User: The target is a plasmid stabilization protein from Bacteroidota, possibly a single domain of it. Where does this 63-residue minibinder sit on it?

Target: MSFQIRFEQGSLLDFQEGMKYYDSISNELAERFHADFWDTIDKIKSNPLHYQKRYRNIRIVFTENFPFGVHYFIENEMIYVLRVLHTKRFFKT

Starting binder: PPRPRVLKEEIKDIIEDGEPKRVLLATIRAPNGNIPEFRFNLTDDPDALDHYEELLKIMGAVR

Here is the predicted structure of the unmutated complex.
């Protein structure tokens, strides 16, 4: 019952940009964002079909302590993580 | 938490939208213990390998 996760490049670039942003403020914030991101990935992997589709076949799960949404879809028991988008000014759905 | 580690790196030639593309597909044990795959497009992003190396630094991953 375990889904495999694949990060598409867009999500990796998004994650790297978030890390750069918080690290420019403090190393502590960057470490907390890093942990919060991977905790969110754990939530998705634990129950990927639990989260409702927001648009098309894309699902979004928000990080608990930082304002980011993890956008993913599911196909053939694979979780495809597409984007990691800041919700404050760019949330479209 | 266990130290992240690169478990596999594979360069593949694929066809995407009718065009040949070269991708890097890496399998990495992540900080949360999961073993996801990471996909970088070497054809469309001339900086893809730099982005990959930066990801490894951010994750604290070793080869």
């Amino acid at each position: 019952m375990s889904f495999q996760i694949r990060f598409e490049q867009g999500s990796l670039l998004d994650f790297q940009e978030g890390m750069k942003y918080y690290d420019s403020i403090s190393n502590e914030l960057a470490e907390r964002f890093h942990a919060d991101f991977w905790d969110t990935i754990d939530k998705i992997k634990s129950n990927p079909l639990h989260y409702q589709k927001r648009y098309r076949n894309i699902r979004i799960v928000f990080t608990e302590n930082f304002p980011f949404g993890v956008h993913y879809f599911i196909e053939n028991e694979m979780i495809y993580v597409l984007r990691v988008l800041h919700t404050k000014r760019f949330f479209k759905t | 938490p266990p130290r992240p580690r690169v478990l596999k790196e594979e360069i593949k030639d694929i066809i995407e939208d009718g065009e040949p593309k070269r991708v890097l597909l890496a399998t990495i044990r992540a900080p949360n213990g999961n073993i996801p795959e990471f996909r970088f497009n070497l054809t469309d992003d001339p900086d893809a390998l730099d982005h990959y190396e930066e990801l490894l630094k951010i994750m604290g991953a070793v080869r």

Advisor: All structures and outcomes here are computed predictions, not measurements. The binder's third strand pairs with the target's backbone at Ile5, Phe7 and Gln9. Its helix lies against target Leu12, Leu13, Phe15, Gln16 and Met19, and a loop reaches target His34, Trp38 and Asp42.

User: His51, in the binder's helix, touches target Leu13 and makes a backbone hydrogen bond to Gln16. In the model, does H51D tighten or loosen the complex?

Advisor: It loosens the modelled complex greatly, leaving no reliable pose. A short, charged aspartate probably makes a poor neighbour for that leucine.

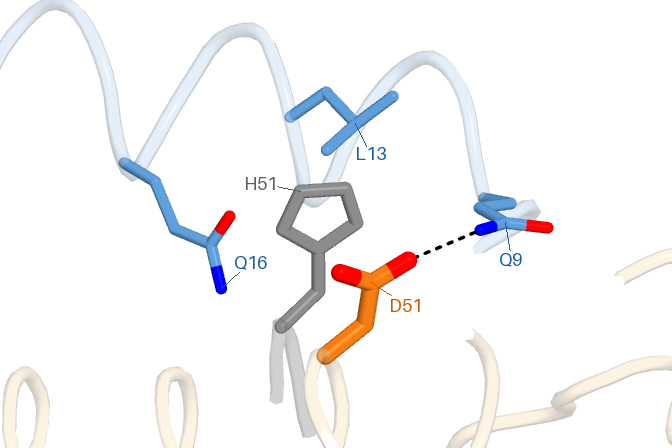
H51D near target Gln9, Leu13 and Gln16, with the old side chain gray, the new one orange and target residues blue. These views use one predicted model apiece and draw its polar contacts as dashes; the discussion ignores those that don't recur across predictions.

User: On the binder's third strand, Glu37 pairs with the target backbone and forms a salt bridge with target Arg6, while Phe40 touches target Gln9 and Leu12. Does E37F/F40V outperform the running best at binding?

Advisor: No, it is predicted to underperform badly, and its placement is uncertain. Losing the charge pair and shrinking a hydrophobic side chain could both hurt, but this mutant cannot separate them.

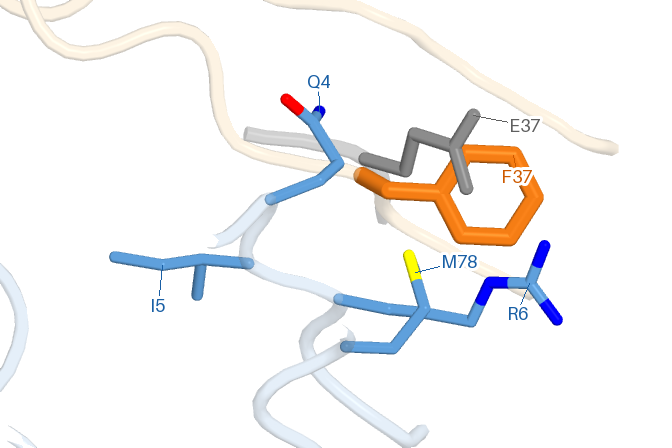
E37F, overlaid on the earlier design's pose, with target Gln4, Ile5, Arg6 and Met78.

User: Binder loop residue Pro31 rests against target His34 and Trp38. Will the target be bound less tightly after P31V?

Advisor: Yes, less tightly in the prediction. Valine keeps only Trp38. Binder Asn34 gains a hydrogen bond to target Lys45, but some contacts with target Arg6 and Gln9 disappear. Proline's rigidity may help position the neighbouring strands.

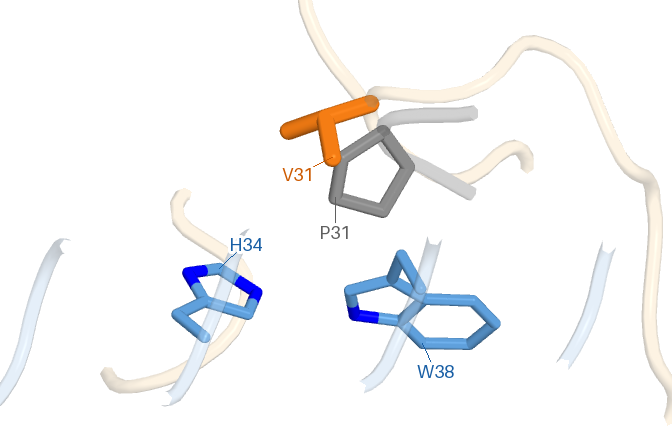
P31V beside target His34 and Trp38.

User: Met59, in the binder's helix, only grazes target His34 and Trp38. Does M59R tighten or loosen the complex?

Advisor: It loosens the predicted complex sharply, and no dependable pose emerges. Such light contacts hardly explain that, though arginine may bring charge into a partly buried space.

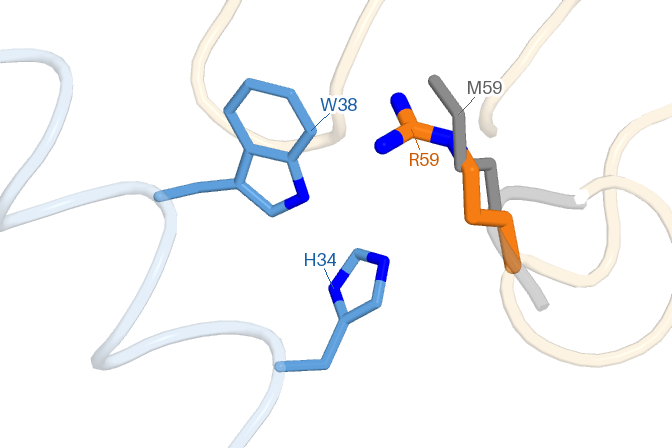
M59R beside target His34 and Trp38.

User: Glu54, on the same helix, brushes target Gln16. Does E54Y outperform the running best?

Advisor: No, it underperforms in the model. Tyrosine lies against target Gln16 and Lys20, but binder Phe40 loses target Gln9 and binder Leu55 loses target Phe15. Accommodating the ring may disturb the existing fit.

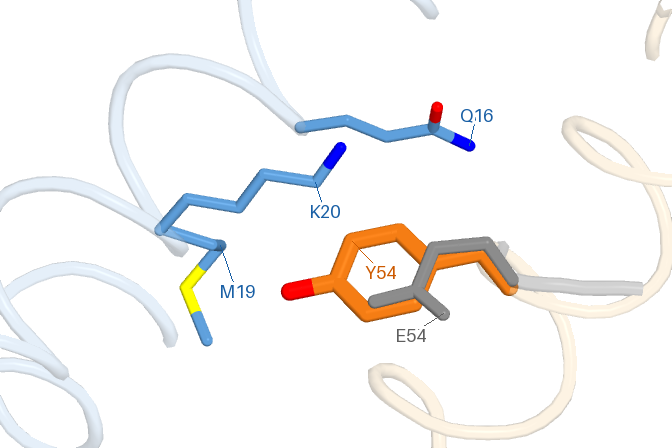
E54Y with target Gln16, Met19 and Lys20.

User: Binder strand residues Glu37 and Arg39 form salt bridges with target Arg6 and Glu8, respectively, although the two arginines also lie close together. Will the target be bound less tightly after E37D/R39D?

Advisor: Yes, far less tightly by prediction, with no trustworthy pose. Binder Asp37 may be too short for its salt bridge, and Asp39 may repel target Glu8. Neither replacement can be blamed alone.

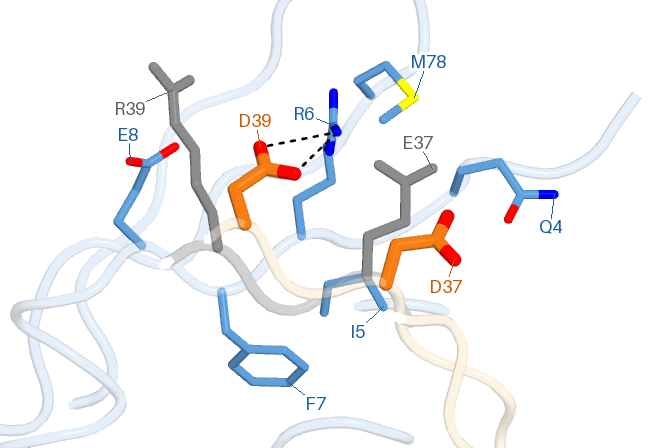
E37D/R39D with target Gln4, Ile5, Arg6, Phe7, Glu8 and Met78.

User: E37W changes only the binder's salt-bridge partner for target Arg6. Does it tighten or loosen the complex?

Advisor: It loosens the modelled complex greatly, and the binder has no clear placement. Every mutant replacing Glu37 so far fares poorly, suggesting that glutamate's charge and reach suit this spot.

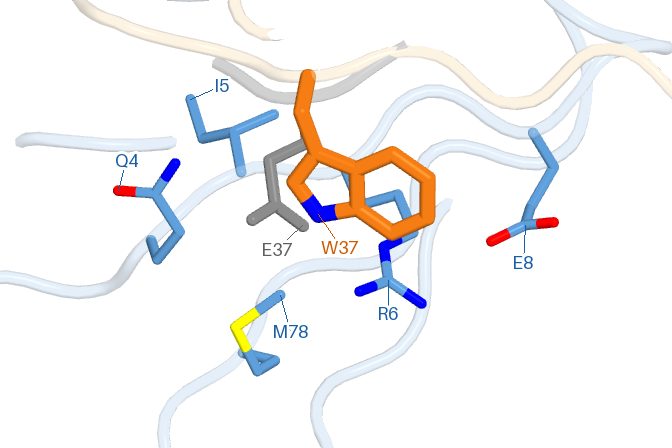
E37W, overlaid on the earlier design's pose, with target Gln4, Ile5, Arg6, Glu8 and Met78.

User: Binder loop residue Leu42 has no consistent contact with the target. Does L42P outperform the running best?

Advisor: Yes, it is predicted to outperform, so L42P is carried forward. Proline has no lasting contact either, so contacts do not explain the gain. It may stiffen the loop following the pairing strand.

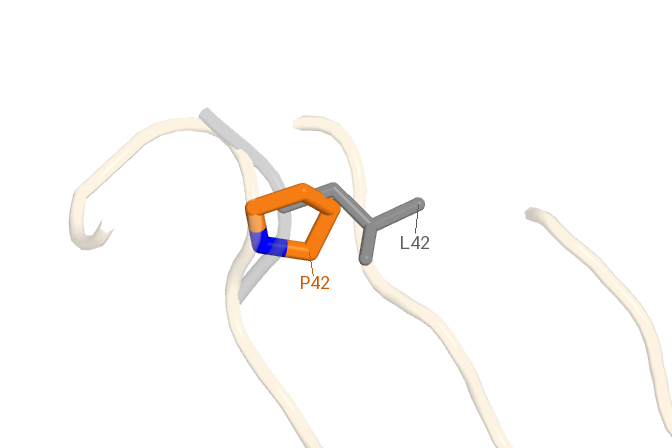
L42P, with no target residue close enough to be drawn.

User: Binder loop residue Asn32 touches target Trp38 and Asp42, hydrogen bonding to Asp42 and to the backbone of Trp38. Will the target be bound less tightly after N32W?

Advisor: Yes, much less tightly in the model, and the pose becomes unreliable. Bulky tryptophan probably cannot reproduce the small amide's hydrogen bonds.

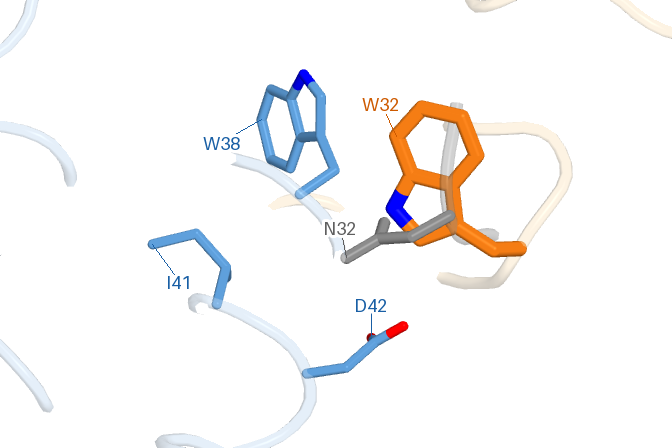
N32W, overlaid on the earlier design's pose, with target Trp38, Ile41 and Asp42.

User: Asp45, in a binder loop, hydrogen bonds to target Gln9. Does D45Y tighten or loosen the complex?

Advisor: It loosens the computed complex considerably. Tyrosine rests on target Gln9 and Leu13, but the hydrogen bond goes, and binder Leu55 loses target Leu12. The added surface apparently cannot compensate.

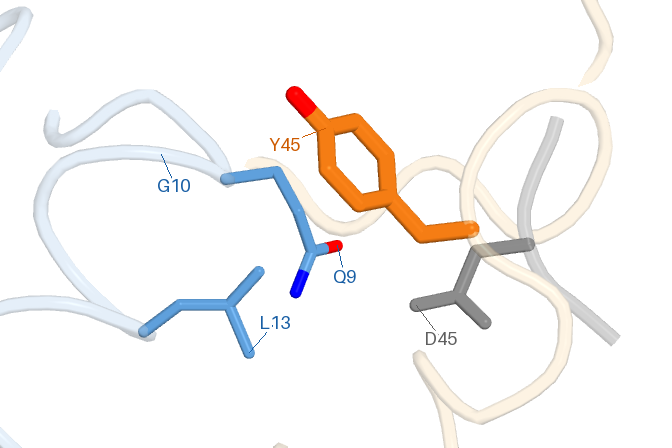
D45Y with target Gln9, Gly10 and Leu13.

User: Leu25, on the binder's second strand, leans against target Arg6. Does L25D outperform the running best?

Advisor: No, predicted binding is far weaker, with no settled pose. Although aspartate could attract arginine, it offers little nonpolar surface and suits strands poorly. It might also repel binder Glu37.

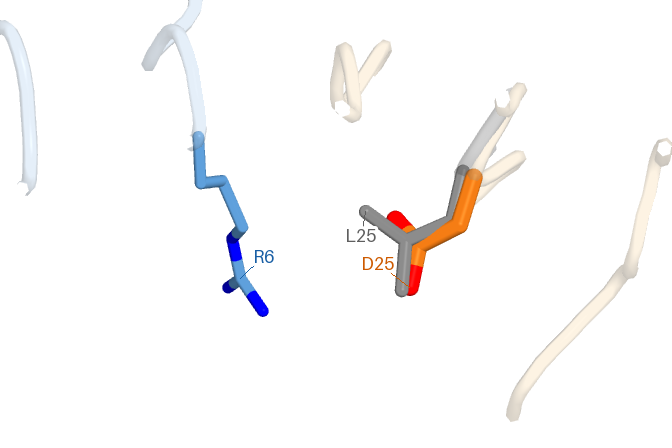
L25D beside target Arg6.

User: In the running best, Pro36 on the binder's third strand touches target Ile5, Phe7 and Trp38. Will the target be bound less tightly after P36M?

Advisor: No, more tightly by prediction, and P36M joins L42P. Methionine keeps those partners. Binder Leu55 gains target Gln16, while binder Ala30, Pro31 and Asn32 stop resting on target Trp38. A flexible hydrophobic side chain may fit this patch better, and removing proline may regularize the strand.

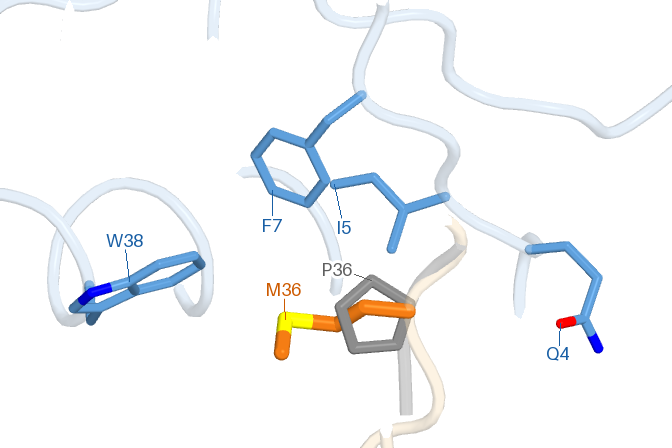
P36M with target Gln4, Ile5, Phe7 and Trp38.

User: Phe38, on that binder strand, sits against target Phe7, Leu12 and Trp38. Does F38L tighten or loosen the complex?

Advisor: It loosens the modelled complex greatly. Leucine retains target Phe7 and Leu12 but misses Trp38. The larger aromatic ring seems necessary to span this hydrophobic patch.

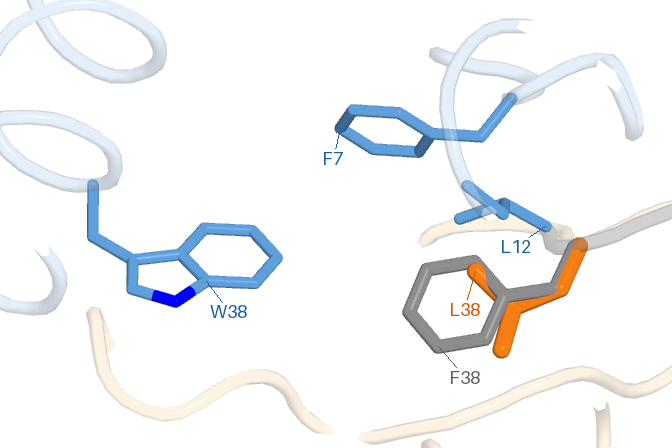
F38L with target Phe7, Leu12 and Trp38.

User: Binder loop residues Pro4 and Asp44 both lack persistent target contacts. Does P4W/D44E outperform the running best?

Advisor: Yes, it outperforms in the prediction, and both replacements are kept. Binder Trp4 reaches target His34 and Trp38, while Glu44 still has no regular partner. Binder Met36 loses target Ile5, and binder Ile58 loses target Phe15. The new aromatic packing is a plausible reason, but neither replacement is tested alone.

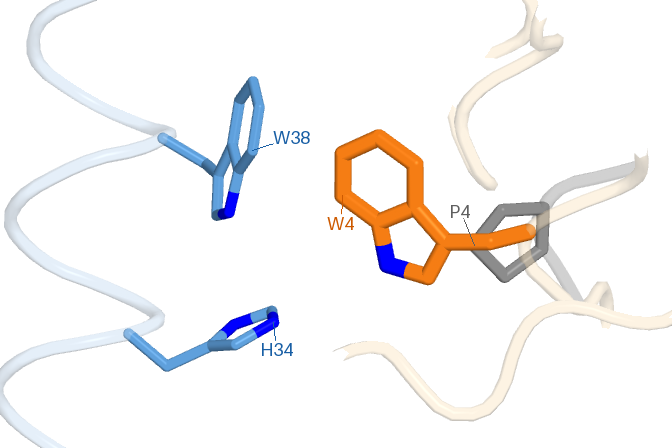
P4W beside target His34 and Trp38.

User: Binder strand residue Phe40 contacts target Gln9 and Leu12, and binder helix residue Glu54 skims target Gln16 and Lys20. Will the target be bound less tightly after F40I/E54K?

Advisor: Yes, less tightly in the model. Isoleucine only grazes target Gln9 and Leu12, lysine just brushes target Gln16, and binder Ile58 loses its contact with that glutamine. Reduced packing, repulsion from target Lys20 or both could be responsible.

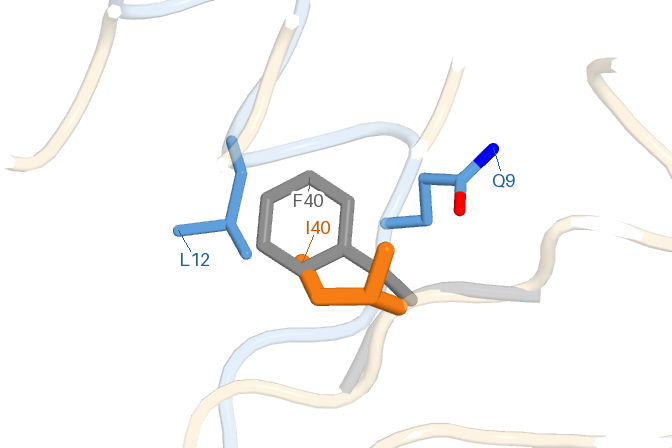
F40I beside target Gln9 and Leu12.

User: On the binder's third strand, Ile35 lightly touches target Ile5 and Lys45, and Met36 lies against target Phe7 and Trp38. Does I35F/M36F tighten or loosen the complex?

Advisor: Neither; modelled binding is about the same, so the running best stays. Binder Phe35 grazes target Gln4, while Phe36 keeps methionine's partners and adds target Ile5 and Ile41. Methionine may already cover the patch adequately, or the replacements may offset each other.

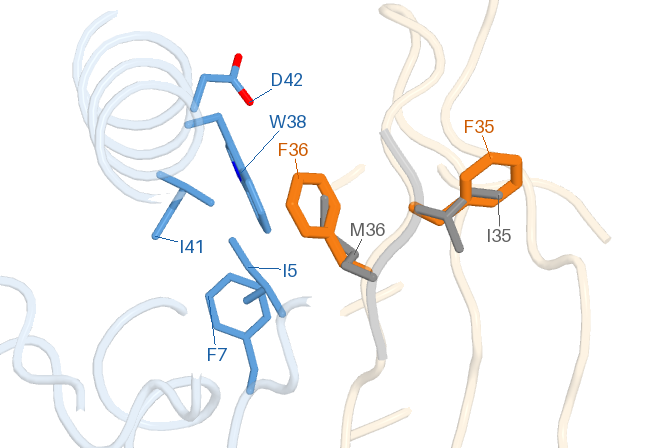
I35F/M36F with target Ile5, Phe7, Trp38, Ile41 and Asp42.

User: Binder Ile35 has those same light contacts, and binder loop residue Asn41 hydrogen bonds through its backbone to target Gln9. Does I35M/N41L outperform the running best?

Advisor: No, they are predicted to perform alike, and neither replacement is kept. Methionine still skims target Ile5 and Lys45, and leucine preserves the backbone bond. These side chains probably contribute little to the interface.

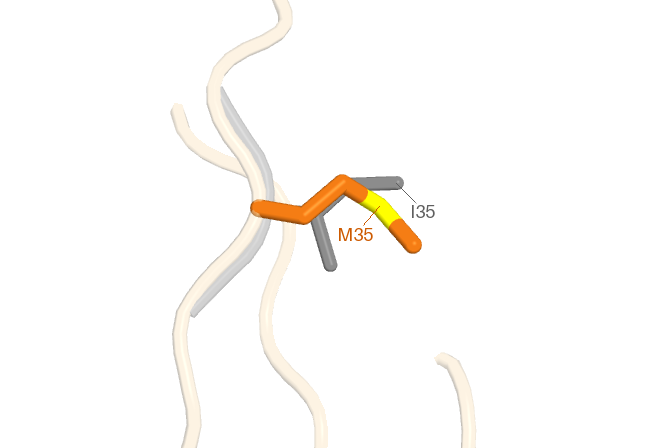
I35M, with no target residue close enough to be drawn.

User: Which design is best overall?

Advisor: The one carrying P4W/P36M/L42P/D44E. It is predicted to bind far better than the starting design, with a confidently modelled interface.

Its sequence: PPRWRVLKEEIKDIIEDGEPKRVLLATIRAPNGNIMEFRFNPTEDPDALDHYEELLKIMGAVR

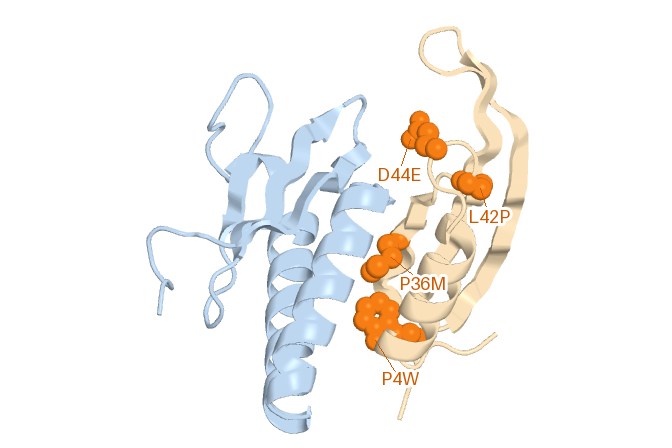
The whole final complex, with the target pale blue, the binder pale orange and side chains that differ from the start as orange spheres.

User: What does this target want from a binder?

Advisor: The predictions favor a strand paired with the target's backbone from Ile5 to Gln9, with binder Glu37 and Arg39 meeting target Arg6 and Glu8. Over target Phe7, Leu12 and Trp38, they favor a sizeable hydrophobic residue such as methionine at binder position 36, phenylalanine at 38 and probably phenylalanine at 40.

Around that core, they favor keeping the binder's nonpolar Leu25 and Met59, its His51, and the hydrogen-bonding side chains of Asn32 and Asp45. Proline suits binder loop positions 31 and 42, and Trp4, tested only alongside Glu44, adds aromatic contact with target His34 and Trp38. Binder positions 35 and 41 appear tolerant.

The predictions disfavor aspartate at binder position 25 or 51, arginine at 59, a smaller side chain at 38, and bulky aromatics in place of the polar residues at 32, 37, 45 or 54, even where a ring makes new contacts.